# Shaping a minibinder against GatD

The target is GatD, a subunit of the glutamine-hydrolyzing lipid II isoglutaminyl synthase of Anaerococcus: MIINICHLYGNLLNTYGDVGNIMALKYFAQKKGHEVNIEVVSLKDEFDYRKYDFVFFGGGQDYEQSIVEKDLESKKENLIKYIENNGLFLAICGGYQLMGQYYFDAYNNKIEGLKIFDYYTKNQENGNRFVGNIEIKDLQNGEIYHGFENHGGITILNDKNKAFASVVSGNGNNGEDLTEGFRYKNTFASYLHGPLLARNENLANTFIKIIESNKS

The starting binder has 91 residues: DDDDDDDEEIFKKLEDIIKKLEEDDDDDNYDKAEEMLEELVENADEDQKFKLKLELLEVLDRFEGISDKIKEFIVEVLEKYGLDVSDVKIN

Structure prediction before any mutation:
Amino acid sequence: MIINICHLYGNLLNTYGDVGNIMALKYFAQKKGHEVNIEVVSLKDEFDYRKYDFVFFGGGQDYEQSIVEKDLESKKENLIKYIENNGLFLAICGGYQLMGQYYFDAYNNKIEGLKIFDYYTKNQENGNRFVGNIEIKDLQNGEIYHGFENHGGITILNDKNKAFASVVSGNGNNGEDLTEGFRYKNTFASYLHGPLLARNENLANTFIKIIESNKS
Amino acid sequence: DDDDDDDEEIFKKLEDIIKKLEEDDDDDNYDKAEEMLEELVENADEDQKFKLKLELLEVLDRFEGISDKIKEFIVEVLEKYGLDVSDVKIN
């Protein structure tokens, strides 16, 4: 089948790690006989919620995220339609933070999020950061994932039952409540780098199964 | 099966190689690193080679303290021994 991937703001929020998630999904999908098309949807573009089988939303520098934040409001209604229609969506680090209520930049300025999901992010005291290897357990299927975390923001979920995973080792969302990431329908959000889908072929295969089910 | 454990061992070996070169920039350590990288690529199957490429790109991106000399060395050796990174932007 033909799989259409949206790299949301891929020209602005595109570190090597961000591209790696799309490359990993493409690689494993092609091995299963699928054809993969990748499109960047960025500033002033329309997001067509019916066009894509997978949407990837990564993080970037504070300046780039501030530019993206202003444009995201024009896409919010269609992104919600995509999410509510069980569209597969992966938001990593800065993208994870932007989908919530608010977060803080490196200068402690409050940045309003898109407010799609009920969580918020604040800075750690004394400029502390969570840096290192992390292992998590998927709350829905018990699978183990490995990655690398590197974030100064800590995320507080108002509903901990919506966490993506529990922390086996490392810090995760906030280093206290043992949650990592967020999940709602087929939207997955996480702090894990590695990149996530290359380090965790089991998760990449789950994503491909979701795409196959959605298109059948 | 132990496939996930084998993958994590490969990633750990790459991290160890980088760490040794950061600690001691001696020619003997570059020779040892080349031998370890060659073995890593030769023992990797196609999926592991692809995962190594993606982890290498993230390592290059996330480790601001790694010198350009070490980055260029690792890329050159991996390409020499069969890991093609030409389809990935390193600019």
């Amino acid at each position: 089948m033909i799989i259409n991937i949206c790299h949301l703001y891929g020209n602005l929020l595109n570190t090597y790690g961000d591209v790696g998630n799309i490359m990993a999904l493409k690689y494993f999908a092609q091995k299963k006989g699928h054809e993969v098309n990748i499109e960047v949807v960025s500033l002033k573009d329309e997001f067509d919620y019916r066009k894509y089988d997978f949407v990837f939303f990564g993080g970037g520098q504070d300046y780039e995220q501030s530019i993206v934040e202003k444009d995201l409001e024009s896409k919010k209604e269609n992104l919600i339609k995509y999410i509510e229609n069980n569209g597969l969506f992966l938001a990593i680090c800065g993208g994870y933070q932007l989908m919530g209520q608010y977060y803080f930049d490196a200068y402690n300025n409050k940045i309003e999020g898109l407010k799609i999901f009920d969580y918020y992010t604040k800075n750690q005291e004394n400029g502390n950061r969570f840096v290192g290897n992390i292992e998590i357990k998927d709350l829905q299927n018990g699978e183990i994932y490995h990655g690398f975390e590197n974030h100064g923001g800590i995320t507080i979920l108002n509903d901990k039952n919506k966490a993506f995973a529990s922390v086996v080792s490392g810090n995760g969302n906030n280093g206290e409540d043992l949650t990592e990431g967020f999940r709602y329908k087929n939207t997955f959000a996480s702090y894990l780098h590695g990149p996530l889908l290359a380090r965790n072929e089991n998760l990449a295969n789950t994503f491909i199964k979701i795409i196959e089910s959605n298109k059948s | 099966d132990d496939d996930d454990d084998d993958d994590e061992e490969i990633f750990k070996k790459l991290e160890d190689i980088i760490k040794k070169l950061e600690e001691d920039d001696d020619d003997d350590n570059y020779d040892k690193a080349e031998e370890m990288l060659e073995e890593l690529v030769e023992n990797a199957d196609e999926d592991q080679k692809f995962k190594l490429k993606l982890e290498l790109l993230e390592v290059l991106d996330r480790f601001e303290g790694i010198s350009d000399k070490i980055k260029e060395f690792i890329v050159e050796v991996l390409e020499k021994y069969g890991l093609d990174v030409s389809d990935v932007k390193i600019n």

Binder helix 3 lies across a largely hydrophobic target surface that includes Tyr16, Met23, Ala24, Tyr27 and Pro195, while helix 1 meets target His146 and Arg199. All structures and outcomes here are computed, not measured, and real binding may differ. Each step changes binder residues in the working design, the best so far, and is compared with it.

## Around target Gly194 and Arg199

Problem: Binder Glu8 touches target His146 and salt-bridges Arg199; Glu58 contacts the target's His193–Pro195 loop. Does Glu8Gln/Glu58Tyr help or harm binding?

Solution: It helps, by prediction, and both changes stay. Gln8 hydrogen-bonds to the backbone of target Arg199, Tyr58 reaches target Phe148, and binder Glu55 now pairs with Arg199. Neither change can be credited alone.

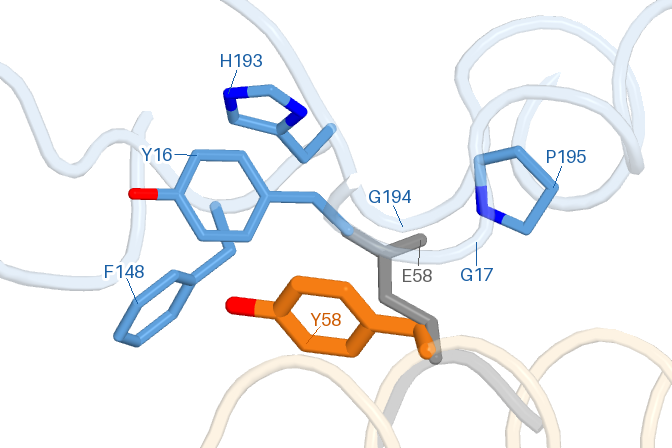
Glu58Tyr, old side chain gray and new orange, with target residues including Phe148, His193 and Gly194 in blue. These views use one predicted model apiece and draw its polar contacts as dashes; the text goes by what most predictions agree on, which may be fewer bonds.

Problem: Binder Phe11 rests against target Arg199. Phe11Gln would impair recognition: true?

Solution: True, in the model. Gln11 hardly reaches Arg199, and binder Gln8 loses its backbone partner there. The ring probably steadies the arginine.

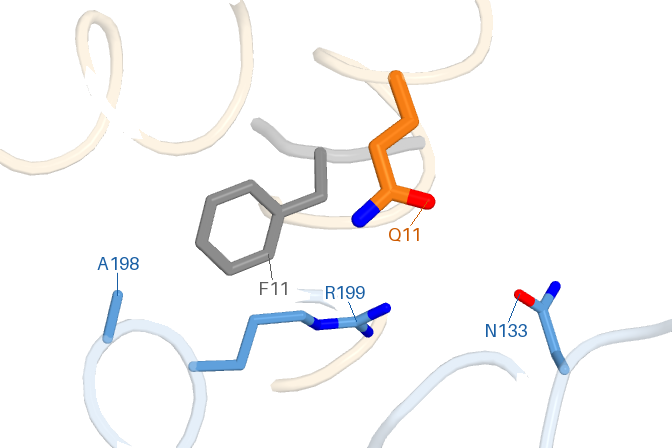
Phe11Gln beside target Asn133, Ala198 and Arg199.

Problem: Binder Tyr58 touches target Phe148, His193 and Gly194. Does Tyr58Asp reduce the binder's hold?

Solution: No, the predicted hold becomes firmer, and Asp58 stays. It contacts target Pro195 and hydrogen-bonds to the Gly194 backbone. A short acceptor may fit this loop better than a bulky ring.

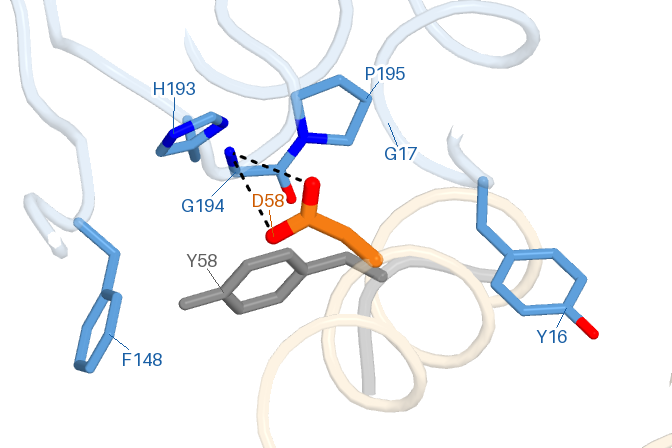
Tyr58Asp beside target Phe148, Gly194 and Pro195.

Problem: Binder Asp4 grazes target His146, and Glu15 grazes target Asn133 and Phe148; Lys19 and Lys80 lack steady contacts. Does Asp4His/Glu15Asp/Lys19Asp/Lys80His help or harm?

Solution: It helps predicted binding, and all four stay. His4 meets target Glu201 and Asn202, while Asp15 touches target Asn133 and salt-bridges Arg199. Asp19 and His80 make little or no contact. The new charge pair may contribute, but no change is isolated.

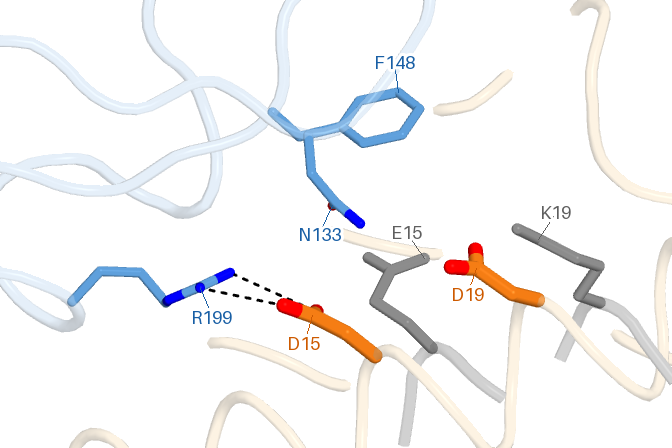
Glu15Asp/Lys19Asp beside target Asn133, Phe148 and Arg199.

## Around target Phe148 and Pro195

Problem: Binder Arg62 lies against target Phe148. Arg62Leu would impair recognition: true?

Solution: True, predicted recognition suffers greatly. Leu62 trades Phe148 for target His193, and its backbone hydrogen-bonds to target Asn150. The binder loop seems to settle less favorably without arginine.

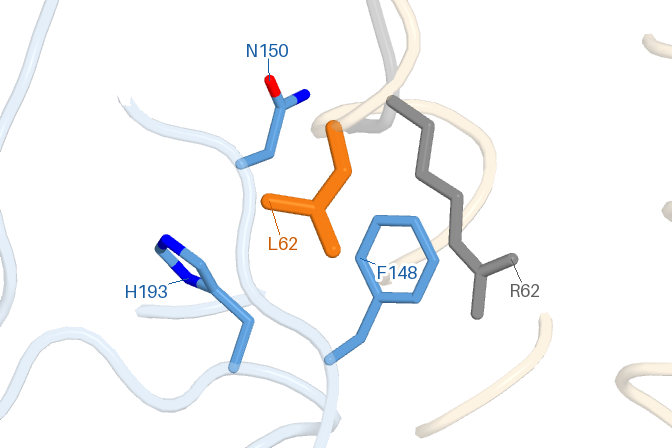
Arg62Leu beside target Phe148, Asn150 and His193.

Problem: Binder Leu60 touches target Tyr16, which Lys89 grazes; Arg62 meets target Phe148, and Glu64 has no steady partner. Does Leu60Met/Arg62Tyr/Glu64Lys/Lys89Arg loosen the hold?

Solution: Yes, the modelled hold is much reduced. Met60 and Arg89 lose Tyr16, and Lys64 only brushes target Asn150. Tyr62 keeps Phe148 and adds target Gly17, Asp18, Asn150 and His193. Extra contacts evidently need not improve a design, though the blame cannot be divided.

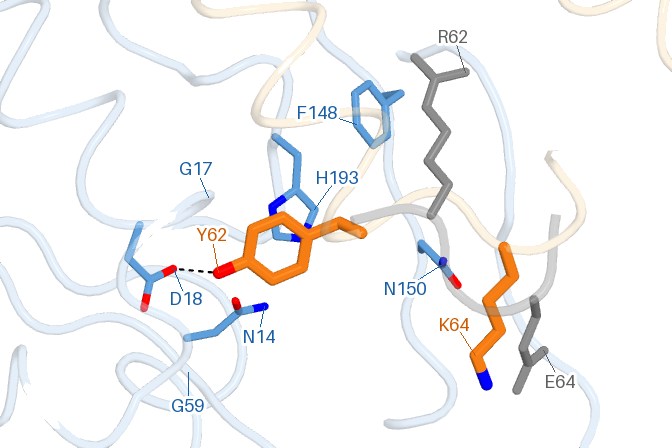
Arg62Tyr/Glu64Lys beside target Asp18, Phe148, Asn150 and His193.

Problem: Binder Glu55 salt-bridges target Arg199, and Asn91 grazes target Tyr16. Is Glu55Ile/Asn91Gln helpful or harmful?

Solution: Helpful, the model says, and both stay. Ile55 leans on Arg199 without a salt bridge, while Gln91 remains marginal. With binder Asp15 already supplying a countercharge, nonpolar contact along the arginine may suffice.

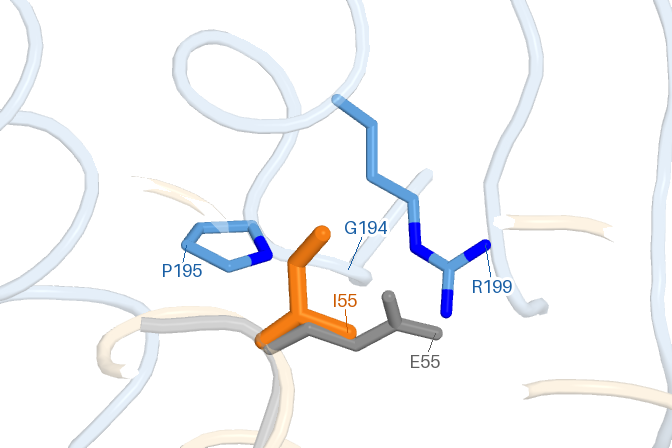
Glu55Ile beside target Gly194, Pro195 and Arg199.

## Along the target helix bearing Tyr27

Problem: Binder Asp7 sits near target Glu201, Phe50 covers target Met23, Ala24 and Tyr27, Ile55 meets target Arg199, and Phe63 lacks steady contact. Asp7Tyr/Phe50His/Ile55Pro/Phe63Asp would impair recognition: true?

Solution: True, and severely so in the prediction. The binder cannot be placed reliably, so its new contacts are unknown. Proline may disrupt helix 3, but the other changes are suspects too.

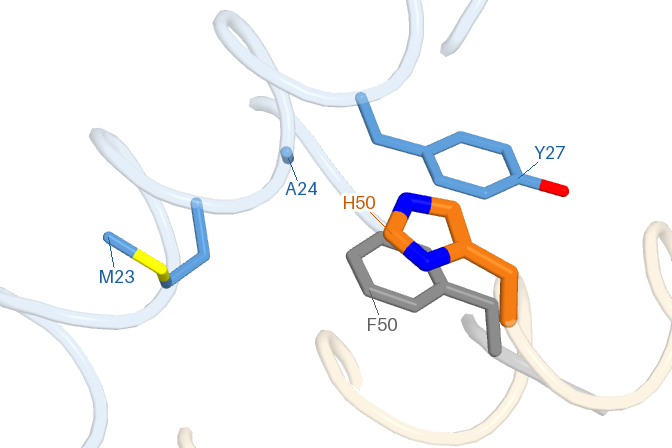
Phe50His, overlaid on the earlier design's pose, beside target Met23, Ala24 and Tyr27.

Problem: Binder Asp47 hydrogen-bonds to target Tyr27 and salt-bridges Lys31; Leu57 touches target Tyr16. Does Asp47Met/Leu57Trp weaken the hold?

Solution: Yes, the expected hold is reduced. Met47 touches target Tyr27 and Phe28 but forfeits both polar links, while binder Trp57 and Leu60 lose Tyr16. Either loss could matter.

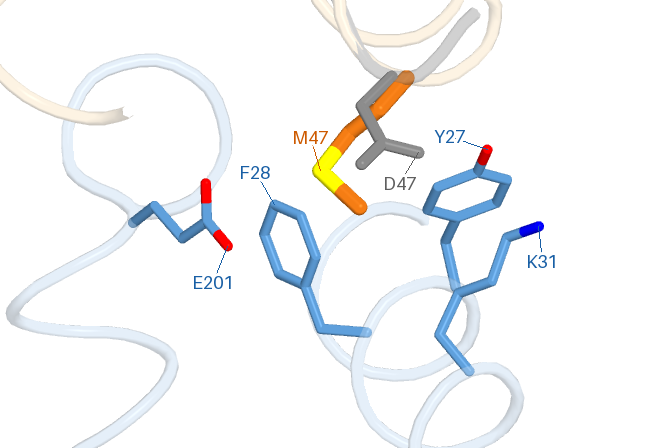
Asp47Met beside target Tyr27, Phe28 and Lys31.

Problem: Binder Phe50 spans target Met23, Ala24 and Tyr27. Does Phe50Tyr help or harm?

Solution: Neither, really: predicted binding is similar, so Phe50 stays. Tyr50 keeps only Tyr27, suggesting some latitude for an aromatic ring here.

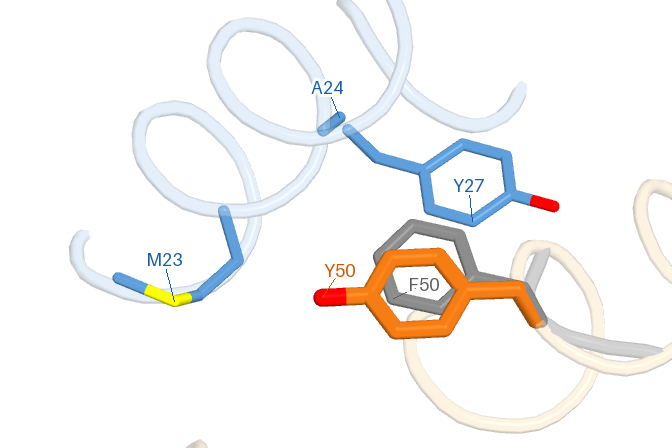
Phe50Tyr beside target Met23, Ala24 and Tyr27.

## Target Tyr16 and the interface margins

Problem: Binder Asp84 sits in a loop without steady target contact. Asp84Lys would impair recognition: true?

Solution: Not true; predicted recognition improves, and Lys84 stays. It has no steady contact either, but binder Val85 and Lys89 now meet target Tyr16, and binder Lys51 rests against target Glu201. The charge reversal may act indirectly, by repositioning the tail.

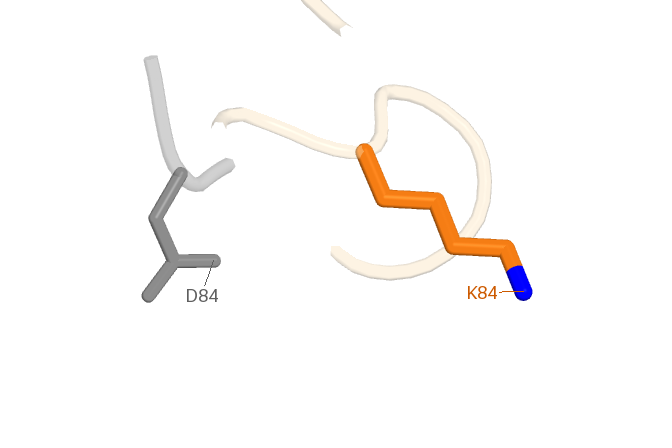
Asp84Lys, with the old binder overlaid on the new pose and no target residue near enough to draw.

Problem: Binder Leu57 touches target Tyr16; Arg62 touches target Phe148, near the likewise positive Arg199. Does Leu57Val/Arg62Gln reduce the hold?

Solution: Yes, the computed hold drops sharply. Val57 and binder Leu60 lose Tyr16, while Gln62 shifts to target Asn150 and His193, as leucine did. Any relief of charge repulsion seems outweighed.

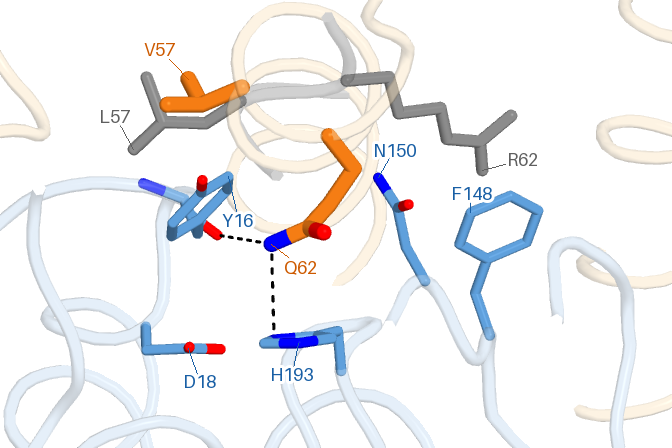
Leu57Val/Arg62Gln beside target Tyr16, Phe148, Asn150 and His193.

Problem: Binder Ala33 and Leu52 make no lasting target contact. Does Ala33Gly/Leu52Met help or harm?

Solution: Neither, by prediction, and the pair is dropped. The new residues also stay clear of the target, which probably explains it.

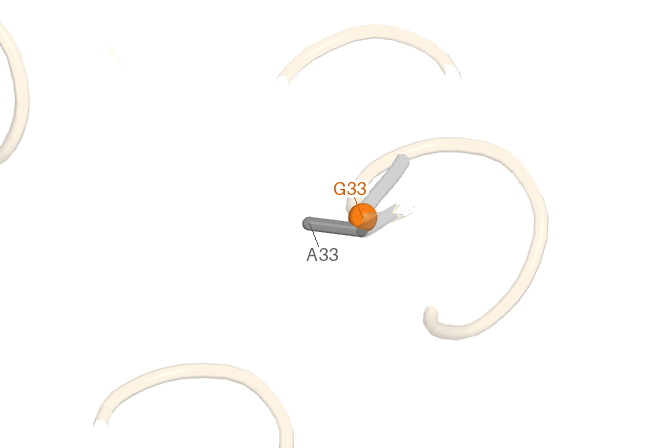
Ala33Gly, with no target residue near enough to draw.

Problem: Binder Gln8 hydrogen-bonds to target His146 and Arg199, Asp19 grazes target Asn133, and Leu57 and Arg62 meet target Tyr16 and Phe148, respectively. Gln8Arg/Asp19Glu/Leu57Ile/Arg62Glu would impair recognition: true?

Solution: True, modelled recognition is far poorer. Arg8 keeps His146 but loses Arg199, Glu19 hydrogen-bonds to Asn133, and Ile57 retains Tyr16. Glu62 moves to target Asn150 and His193, a recurring shift that makes it the likeliest cause.

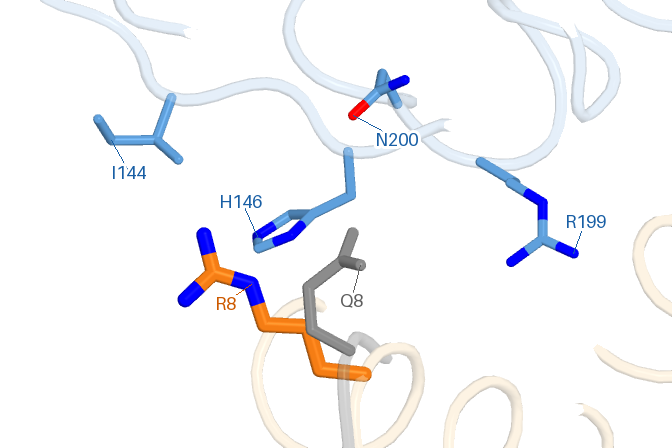
Gln8Arg beside target His146, Arg199 and Asn200.

Problem: Binder Glu64 lacks a steady partner; Lys89 lies along target Asn14, Thr15 and Tyr16, hydrogen-bonding to the Asn14 backbone. Does Glu64Met/Lys89Leu loosen the hold?

Solution: No, the predicted hold is about the same, and neither change stays. Met64 remains unengaged. Leu89 loses Asn14, but binder Asp61 gains a hydrogen bond to Thr15, perhaps compensating.

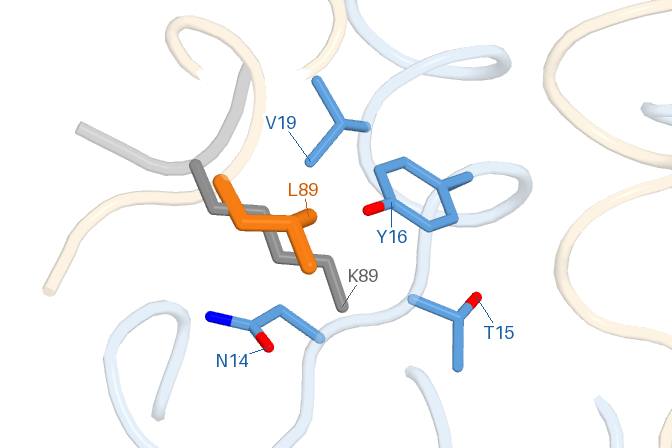
Lys89Leu beside target Asn14, Thr15 and Tyr16.

Problem: Binder Asp24 has no steady contact, and Lys89 still meets target Asn14 through Tyr16. Does Asp24Ala/Lys89Leu help or harm?

Solution: Neither, in the model, so the working design stands. Ala24 finds no partner, and Leu89 keeps target Thr15 and Tyr16. Binder Ile90 adds contacts with target Asn11 and Asn14, with no evident net benefit.

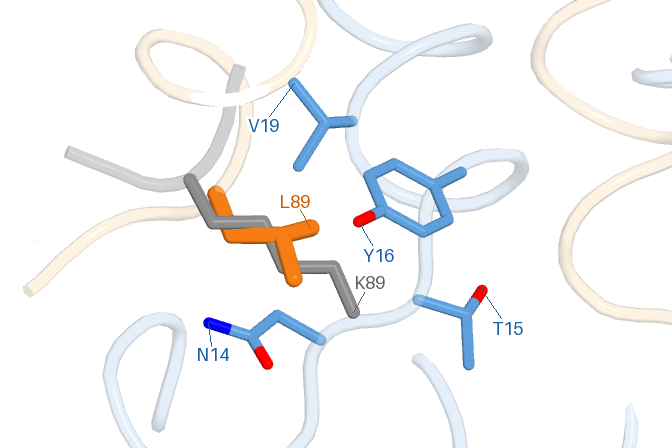
Lys89Leu with target Asn14, Thr15, Tyr16 and Val19.

Problem: Binder Lys89 has those same contacts. Lys89Leu alone would impair recognition: true?

Solution: Not true; predicted recognition stays steady, and Lys89 remains. Leucine again covers target Thr15 and Tyr16, suggesting that lysine's charge and hydrogen bond are dispensable.

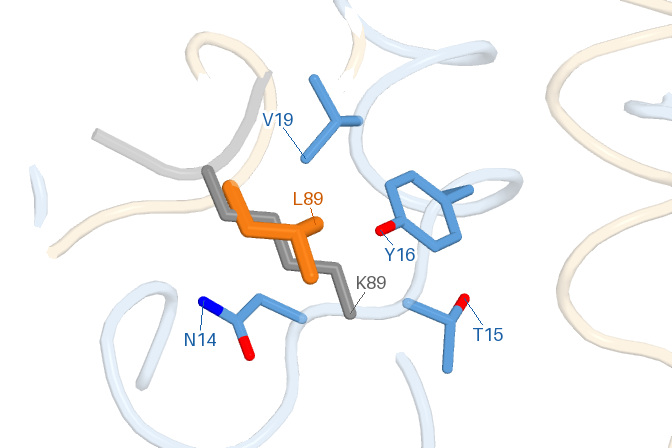
Lys89Leu near target Asn14, Thr15 and Tyr16.

## The whole interface

The best design, predicted to bind far better than the start, carries Asp4His/Glu8Gln/Glu15Asp/Lys19Asp/Glu55Ile/Glu58Asp/Lys80His/Asp84Lys/Asn91Gln.

Its sequence is: DDDHDDDQEIFKKLDDIIDKLEEDDDDDNYDKAEEMLEELVENADEDQKFKLKLILLDVLDRFEGISDKIKEFIVEVLEHYGLKVSDVKIQ

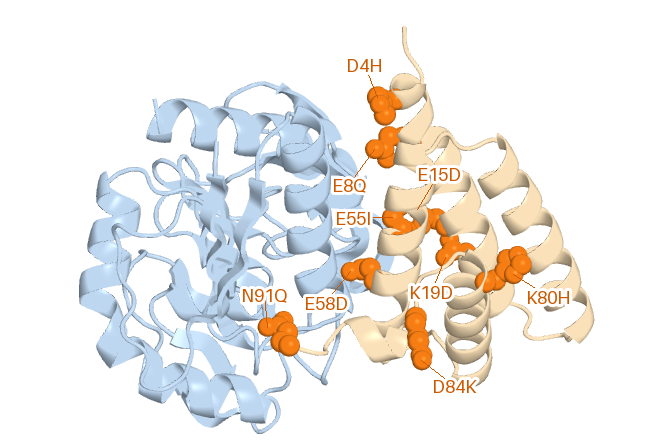
The final complex, target pale blue and binder pale orange, with side chains that differ from the start as orange spheres.

What does this target want? The predictions favor a hydrophobic face on binder helix 3: an aromatic ring at 50 against target Tyr27, Leu54 (never varied) over target Met23 and Pro195, and leucines at 57 and 60 against target Tyr16. Alongside, binder Asp47, Lys51 and Asp58 make polar links to target Lys31, Glu201 and the Gly194 backbone, respectively. Binder Gln8, Phe11, Asp15 and Ile55 surround target Arg199 with a hydrogen bond, a ring, a countercharge and nonpolar surface.

In the binder's loops, the predictions favor arginine at 62 and lysine over aspartate at 84, while 89 accepts lysine or leucine. They argue against replacing Arg62 or trading Phe11 for glutamine. Less certainly, since these changes come only in combinations, they also discourage proline in helix 3, losing Asp47, and valine or tryptophan at 57.